User: What chemical problem does this site on the ATP-dependent DNA helicase RecG, from Actinomycetota, pose for a minibinder?

Target: MALKKFLDKLTKPVHEIDRAALVEWSEESRAVPIDQIKMRETVFIAGEISSVRLVPRAHSAALEVTVKDGRGSVTAVFLGRRTIPGLNTGRRLMLEGVPFRQNARVVFMNPVYRIIARGTAT

Starting binder: MTREEKEEAIMDAFYELEQDMADKYGFDPDEEDISELFRKMTPEQRKEYRQLQRDMSDPMEELEEEAA

Backbone model:
Amino acid sequence: MALKKFLDKLTKPVHEIDRAALVEWSEESRAVPIDQIKMRETVFIAGEISSVRLVPRAHSAALEVTVKDGRGSVTAVFLGRRTIPGLNTGRRLMLEGVPFRQNARVVFMNPVYRIIARGTAT
Amino acid sequence: MTREEKEEAIMDAFYELEQDMADKYGFDPDEEDISELFRKMTPEQRKEYRQLQRDMSDPMEELEEEAA
């Protein structure tokens, strides 16, 4: 039985394996699915960074990090930061904060974050 | 005030909150961020900070509702 599961993993498309693994990982983290979060209620989510961009503002730059968990997408906005070490596309992280809508998207302003994807056998 | 000016003012308030909390706990905001700050807070202090964030999100949600 274990051998069959291993062989199935080897033959599946990479994209299908990556998405299924992301959904499974997010659920194991006990995070709230992004499509189920409630605005203005403190919430814990977990997902993978799909983009990082620097947005100019009148007084300071904002680092915008888009996170997806396979069910939805949120944007974490870090004010006054141009870069944050470890926040790169493809990294998994957890976010905790108060979500609200800004320009038809779900935003976390200055959320607490924790980067997960160390990648090495500990 | 224009919608853009209101939005920018709310963003500035979020930025100032982070700076005020860093000063309160003796952190350098250029070297540490909210995640480091939260590690040093008590549960009561974390709840207070989240409530302040929630209060500041209210005007942003009102702007979004007006656009709908």

Model: The site combines hydrophobic strand residues, including Val98, Phe100, Met109 and Val112, with loops bearing Arg40, Arg57 and Arg81. The binder's three helices must cover nonpolar surface while accommodating the charges beside it. All structures and outcomes here are model predictions, plausible but untested.

User: What does replacing the binder's loop residue Asp33 with His do?

Model: Predicted binding is essentially unchanged. Asp33 forms a salt bridge with target Arg81 and a hydrogen bond to Tyr113. His gives these up but rests against target Phe78 and Tyr113, which may compensate. Asp33 stays.

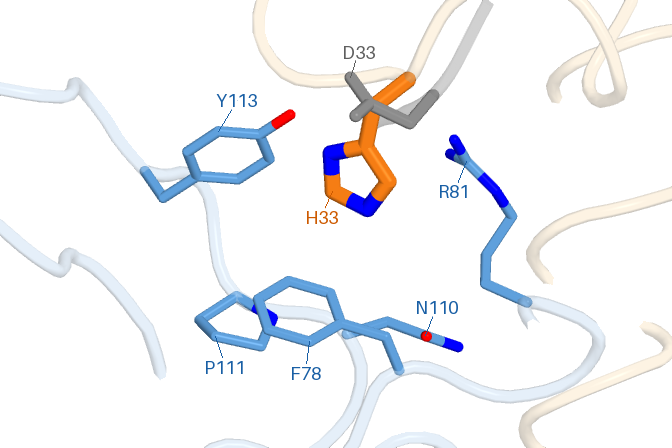
Asp33 to His near target Phe78, Arg81 and Tyr113, with the old side chain gray, the new one orange and target residues blue. These views use one predicted model apiece and draw its polar contacts as dashes; the text follows the consensus of the predictions, so the two can differ.

User: And Tyr49 to Ile, in helix 3?

Model: This is predicted to impair binding. Tyr49 only grazes target Asn110, while Ile makes no lasting contact, and packing on target Gln102 and Val112 disappears elsewhere. The ring may help position the helices, so it is kept.

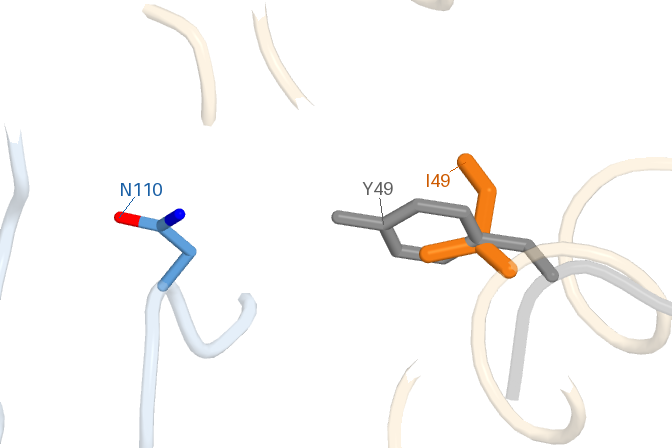
Tyr49 to Ile beside target Asn110.

User: What about Asp58 to Lys with Glu61 to Gln, on the same helix?

Model: No appreciable change is predicted. Lys58 trades a salt bridge with target Arg40 for packing against it. Gln61 still touches Arg40 but loses Glu61's contacts with target Phe100 and Arg101. Binder Arg54 gains a backbone hydrogen bond to Arg40, perhaps offsetting this. Neither replacement is adopted.

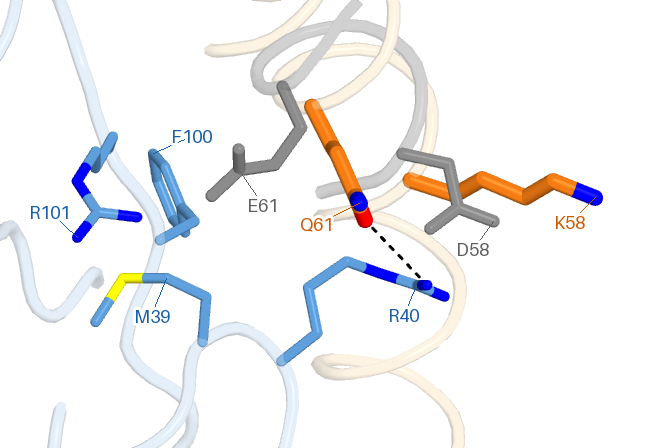
Asp58 to Lys and Glu61 to Gln near target Arg40, Phe100 and Arg101.

User: How does Met60 to Glu fare?

Model: It gives a large predicted loss, and the model finds no reliable binding arrangement. Met60, in helix 3, lies against target Phe100 and Gln102. Burying a carboxylate against an aromatic face is probably costly, and Met remains.

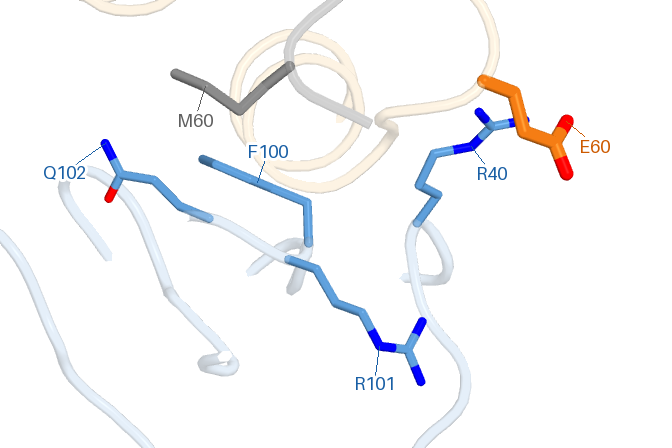
Met60 to Glu near target Phe100 and Gln102, with the variant laid onto the earlier design's pose.

User: What happens with Glu8 to Arg, in helix 1?

Model: The variant is expected to be a weaker binder and is dropped. Glu8 brushes target Arg57 and Ala58. Arg holds no steady contact, and binder Asp12 loses its hold on target His59. Repulsion from Arg57 is a plausible cause.

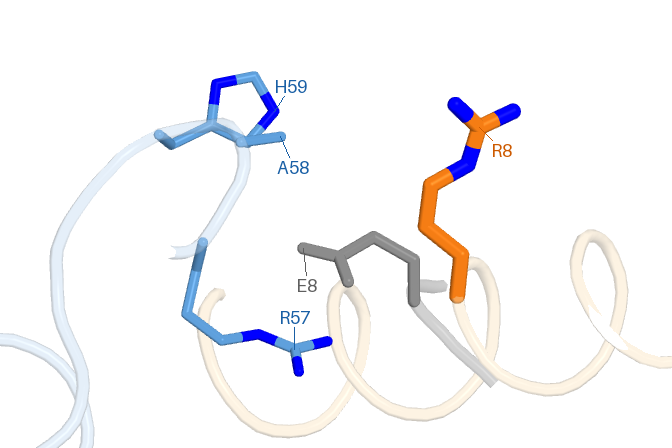
Glu8 to Arg near target Arg57, Ala58 and His59.

User: And Ser57 to Val together with Glu61 to Leu?

Model: Predicted binding stays level. Where Ser57 touches target Phe100, Val also reaches Arg40 and Val98. Leu61 covers target Met39, Arg40 and Phe100 but lacks the hydrogen bond to Arg101's backbone. Extra packing may balance lost polar contacts. The pair is not kept.

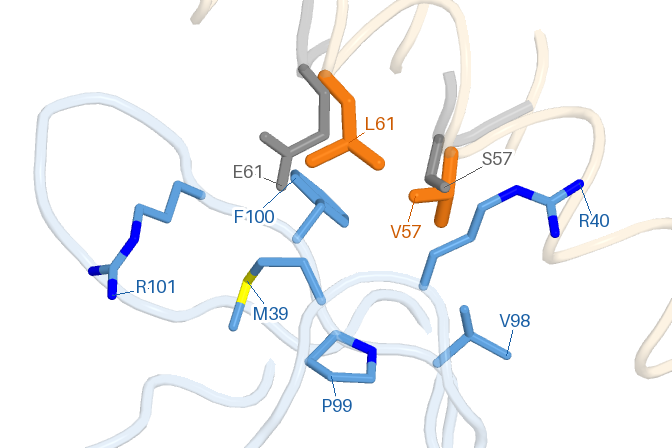
Ser57 to Val and Glu61 to Leu near target Met39, Arg40, Val98 and Phe100.

User: What about Phe38 to Arg, in helix 2?

Model: It makes little predicted difference. Both side chains lean on target Val112, Arg presumably using its hydrocarbon stem. Phe38 is retained.

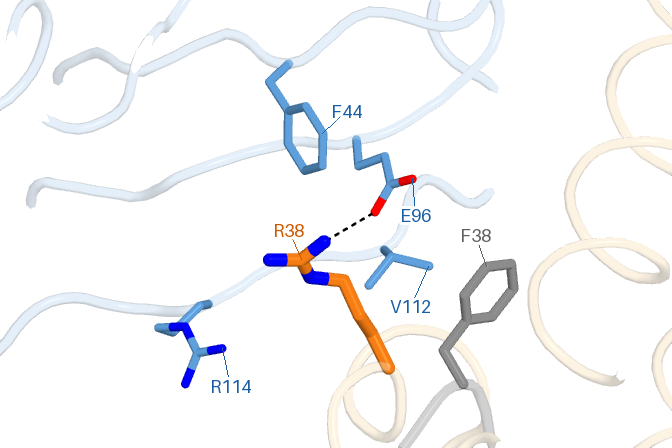
Phe38 to Arg beside target Val112.

User: How do Met11 to Gln and Gln53 to Met do together?

Model: They are predicted to impair binding, though the variant's placement is uncertain. Met11, in helix 1, packs against target Arg57 and Met109. Gln53, in helix 3, touches target Val98 and hydrogen-bonds to Met109's backbone. Making the first polar and the second nonpolar may spoil either interaction, but their effects cannot be separated. Both are discarded.

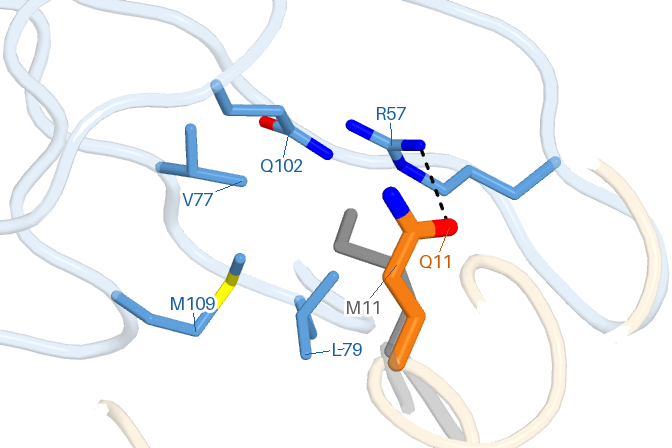
Met11 to Gln near target Arg57, Leu79 and Met109.

User: And Ser57 to Ala?

Model: That brings a predicted gain. Ala sits against target Phe100 as Ser does, but without a hydroxyl to bury, and it generally favors helices. Either could help. Binder Tyr49 and Gln53 also gain hydrogen bonds to target Asn110's backbone. This becomes the working design.

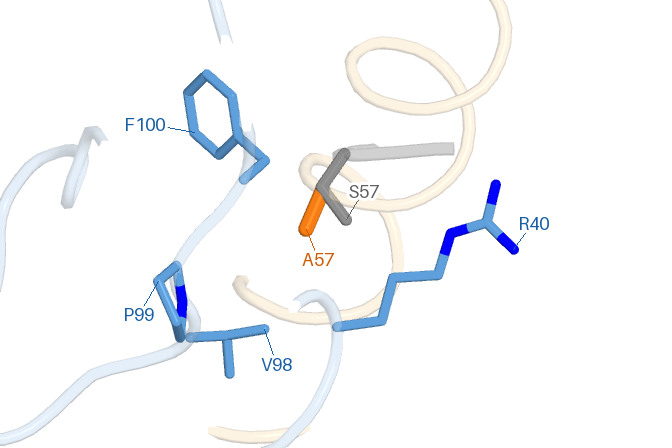
Ser57 to Ala near target Val98 and Phe100.

User: On that design, what does Glu61 to Ala do?

Model: Weaker binding is expected. Glu61 stretches across target Met39, Arg40, Phe100 and Arg101, hydrogen-bonding to Arg101's backbone, whereas Ala reaches only Arg40. The longer Gln and Leu were tolerated in paired replacements, which suggests that size matters. Glu61 stays.

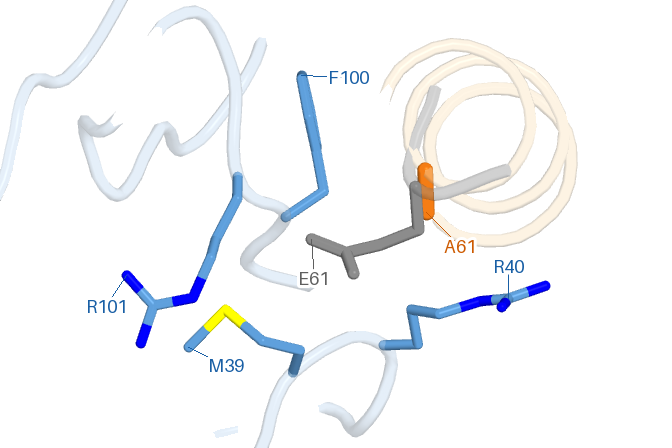
Glu61 to Ala near target Met39, Arg40, Phe100 and Arg101.

User: What about Arg50 to His, in helix 3?

Model: This is predicted to improve binding. Arg50 forms a salt bridge with target Glu96 in the working design, while His packs against both Thr42 and Glu96. Binder Gln53 and Arg54 gain hydrogen bonds to the backbones of target Met109 and Arg40, respectively. A compact ring may seat the helix better, and His50 is carried forward.

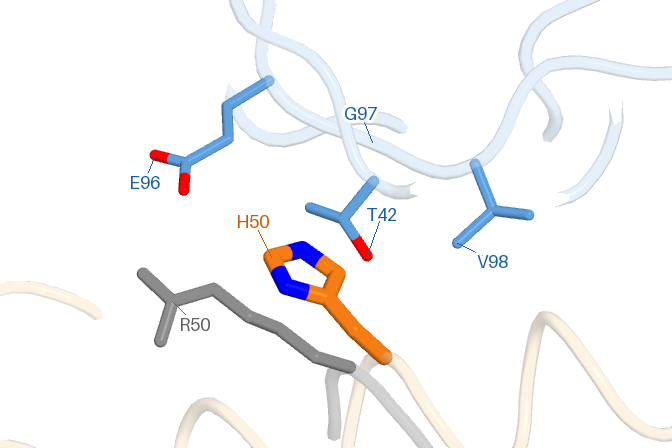
Arg50 to His near target Thr42, Glu96 and Val98.

User: And His50 to Asn?

Model: The result is a predicted loss. Asn only skims target Thr42, Glu96 and Val98, and binder Gln53 loses its bond to Asn110's backbone. The smaller amide seems to fill the space less well, so His stays.

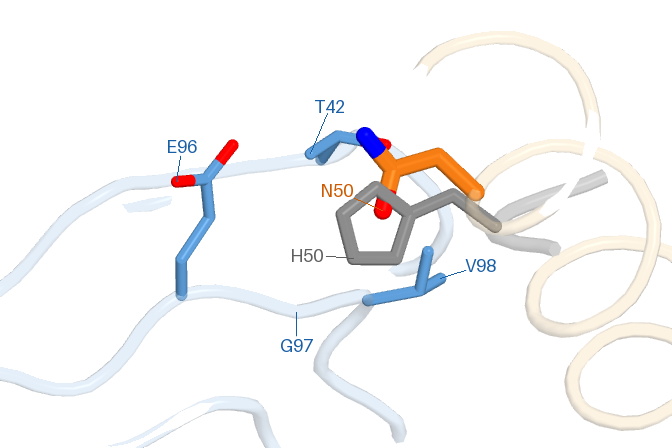
His50 to Asn near target Thr42, Glu96 and Val98.

User: How about Glu7 to Gln with Asp55 to Asn?

Model: This variant is expected to be a stronger binder, and it becomes the working design. Glu7, in helix 1, hydrogen-bonds to target Gln102 and Asn103. Gln keeps the Asn103 bond, and binder Arg3 gains one to Asn103 too. Position 55, in helix 3, has no stable target contact either way. The contacts do not clearly explain the gain, and neither replacement can take sole credit.

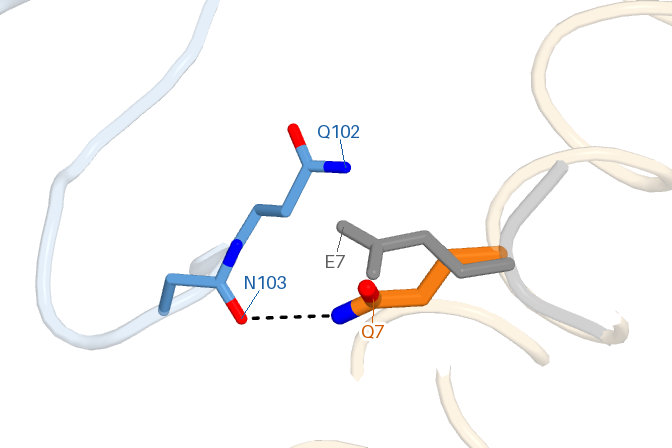
Glu7 to Gln near target Gln102 and Asn103.

User: What does Phe38 to Tyr do?

Model: It is predicted to impair binding. Tyr still rests on target Val112, but binder Ser35 loses contact there, and binder Phe14 shifts from target Phe100 to Leu79 and Asn110. Since Arg was tolerated, polarity alone is an unlikely cause; a hydroxyl on a rigid ring may fit awkwardly. Phe stays.

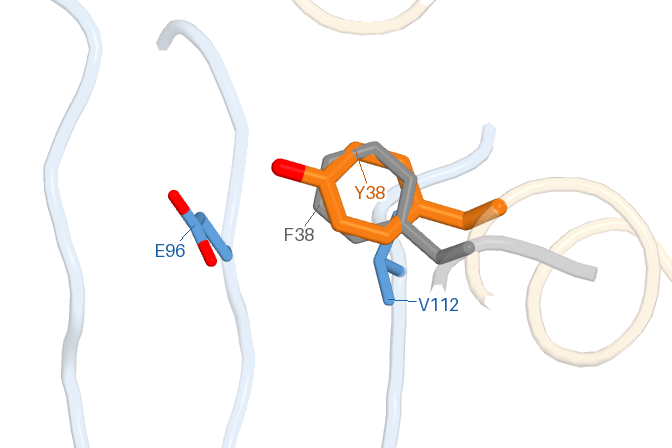
Phe38 to Tyr near target Glu96 and Val112.

User: And Asp30 to Glu, in the loop?

Model: The prediction hardly moves. Asp30 makes a backbone hydrogen bond with target Arg81, which Glu only grazes. That bond appears dispensable, but the working design keeps Asp.

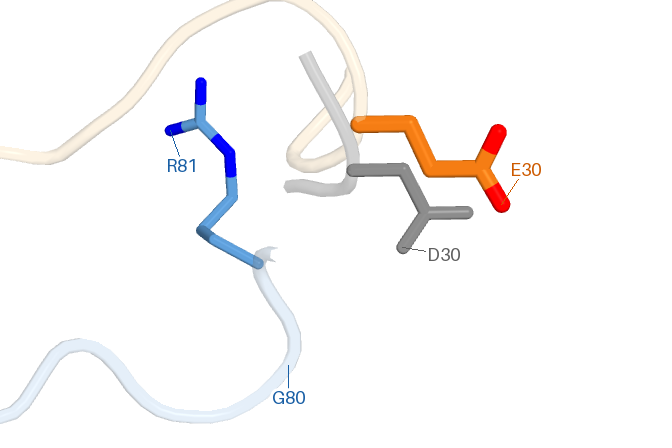
Asp30 to Glu near target Gly80 and Arg81.

User: What about Glu31 to Lys combined with Glu61 to Ala?

Model: A much weaker binder is expected. Lys31 loses Glu31's backbone hydrogen bond with target Arg81. Ala61 touches only target Arg40, giving up Glu61's broad packing and its bonds to Arg101, which now include a salt bridge. Binder Asp33 and Glu65 also lose salt bridges, to Arg81 and Arg40 respectively. Neither replacement is kept.

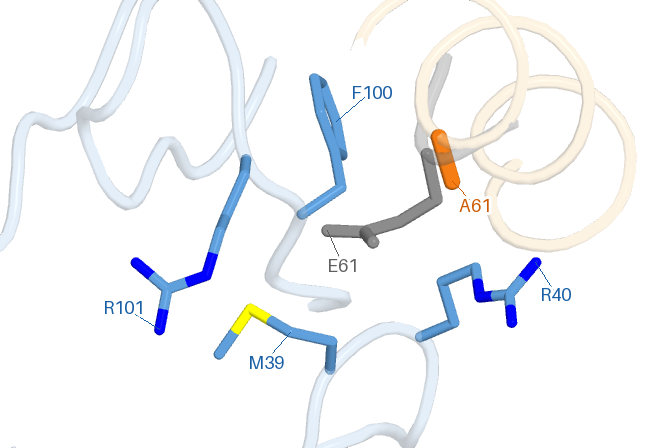
Glu61 to Ala, in the variant also carrying Lys31, near target Arg40, Phe100 and Arg101.

User: And Glu61 to Ala alone, on this working design?

Model: The predicted loss is large here as well, so Lys31 is not needed for such a drop. Ala again loses target Met39, Phe100 and Arg101, and binder Glu65 loses its salt bridge with Arg40. Glu61's salt bridge with Arg101 may explain why shortening it costs more than before. Glu61 remains.

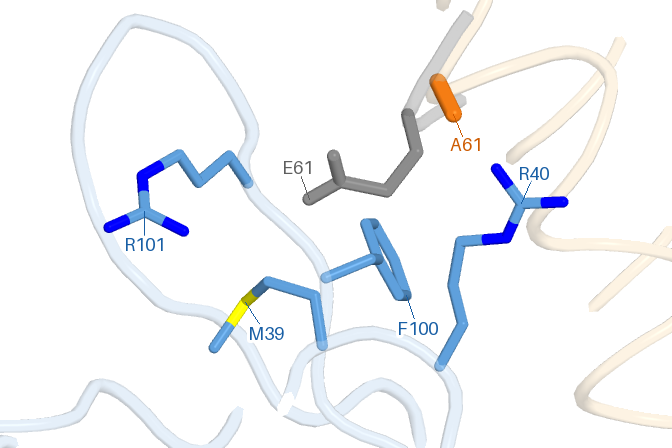
Glu61 to Ala alone near target Met39, Arg40, Phe100 and Arg101.

User: Which design comes out best overall?

Model: The one combining Ser57 to Ala, Arg50 to His, Glu7 to Gln and Asp55 to Asn. It is expected to be a much stronger binder than the starting design, and its interface is modelled with confidence.

Final binder: MTREEKQEAIMDAFYELEQDMADKYGFDPDEEDISELFRKMTPEQRKEYHQLQRNMADPMEELEEEAA

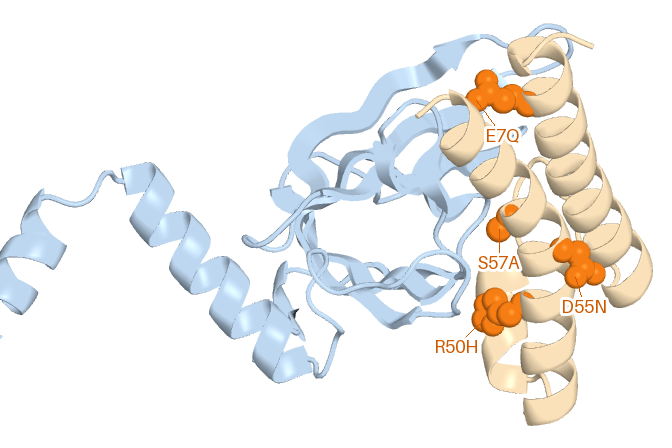
The final complex, with the target pale blue, the binder pale orange and side chains that differ from the start as orange spheres.

User: So what does this target want from a binder?

Model: The predictions favor nonpolar cover for target Phe100 and Met109, supplied by binder Met11, Phe14, Met60 and a small Ala57, with Phe38 against target Val112. They favor a long side chain at binder position 61, where Glu spans target Met39 to Arg101, and a His ring at position 50 against target Thr42 and Glu96.

Around this core, binder Tyr49 and Gln53 hydrogen-bond to the target backbone at Asn110, and Gln7 to Asn103. Binder Glu8, Asp33 and Asp58 pair with target Arg57, Arg81 and Arg40, respectively, although the latter two acids appear replaceable.

The predictions argue against Glu at binder position 60, Ala at 61, Arg at 8, Ile at 49, Asn at 50, Tyr at 38, and Gln11 combined with Met53.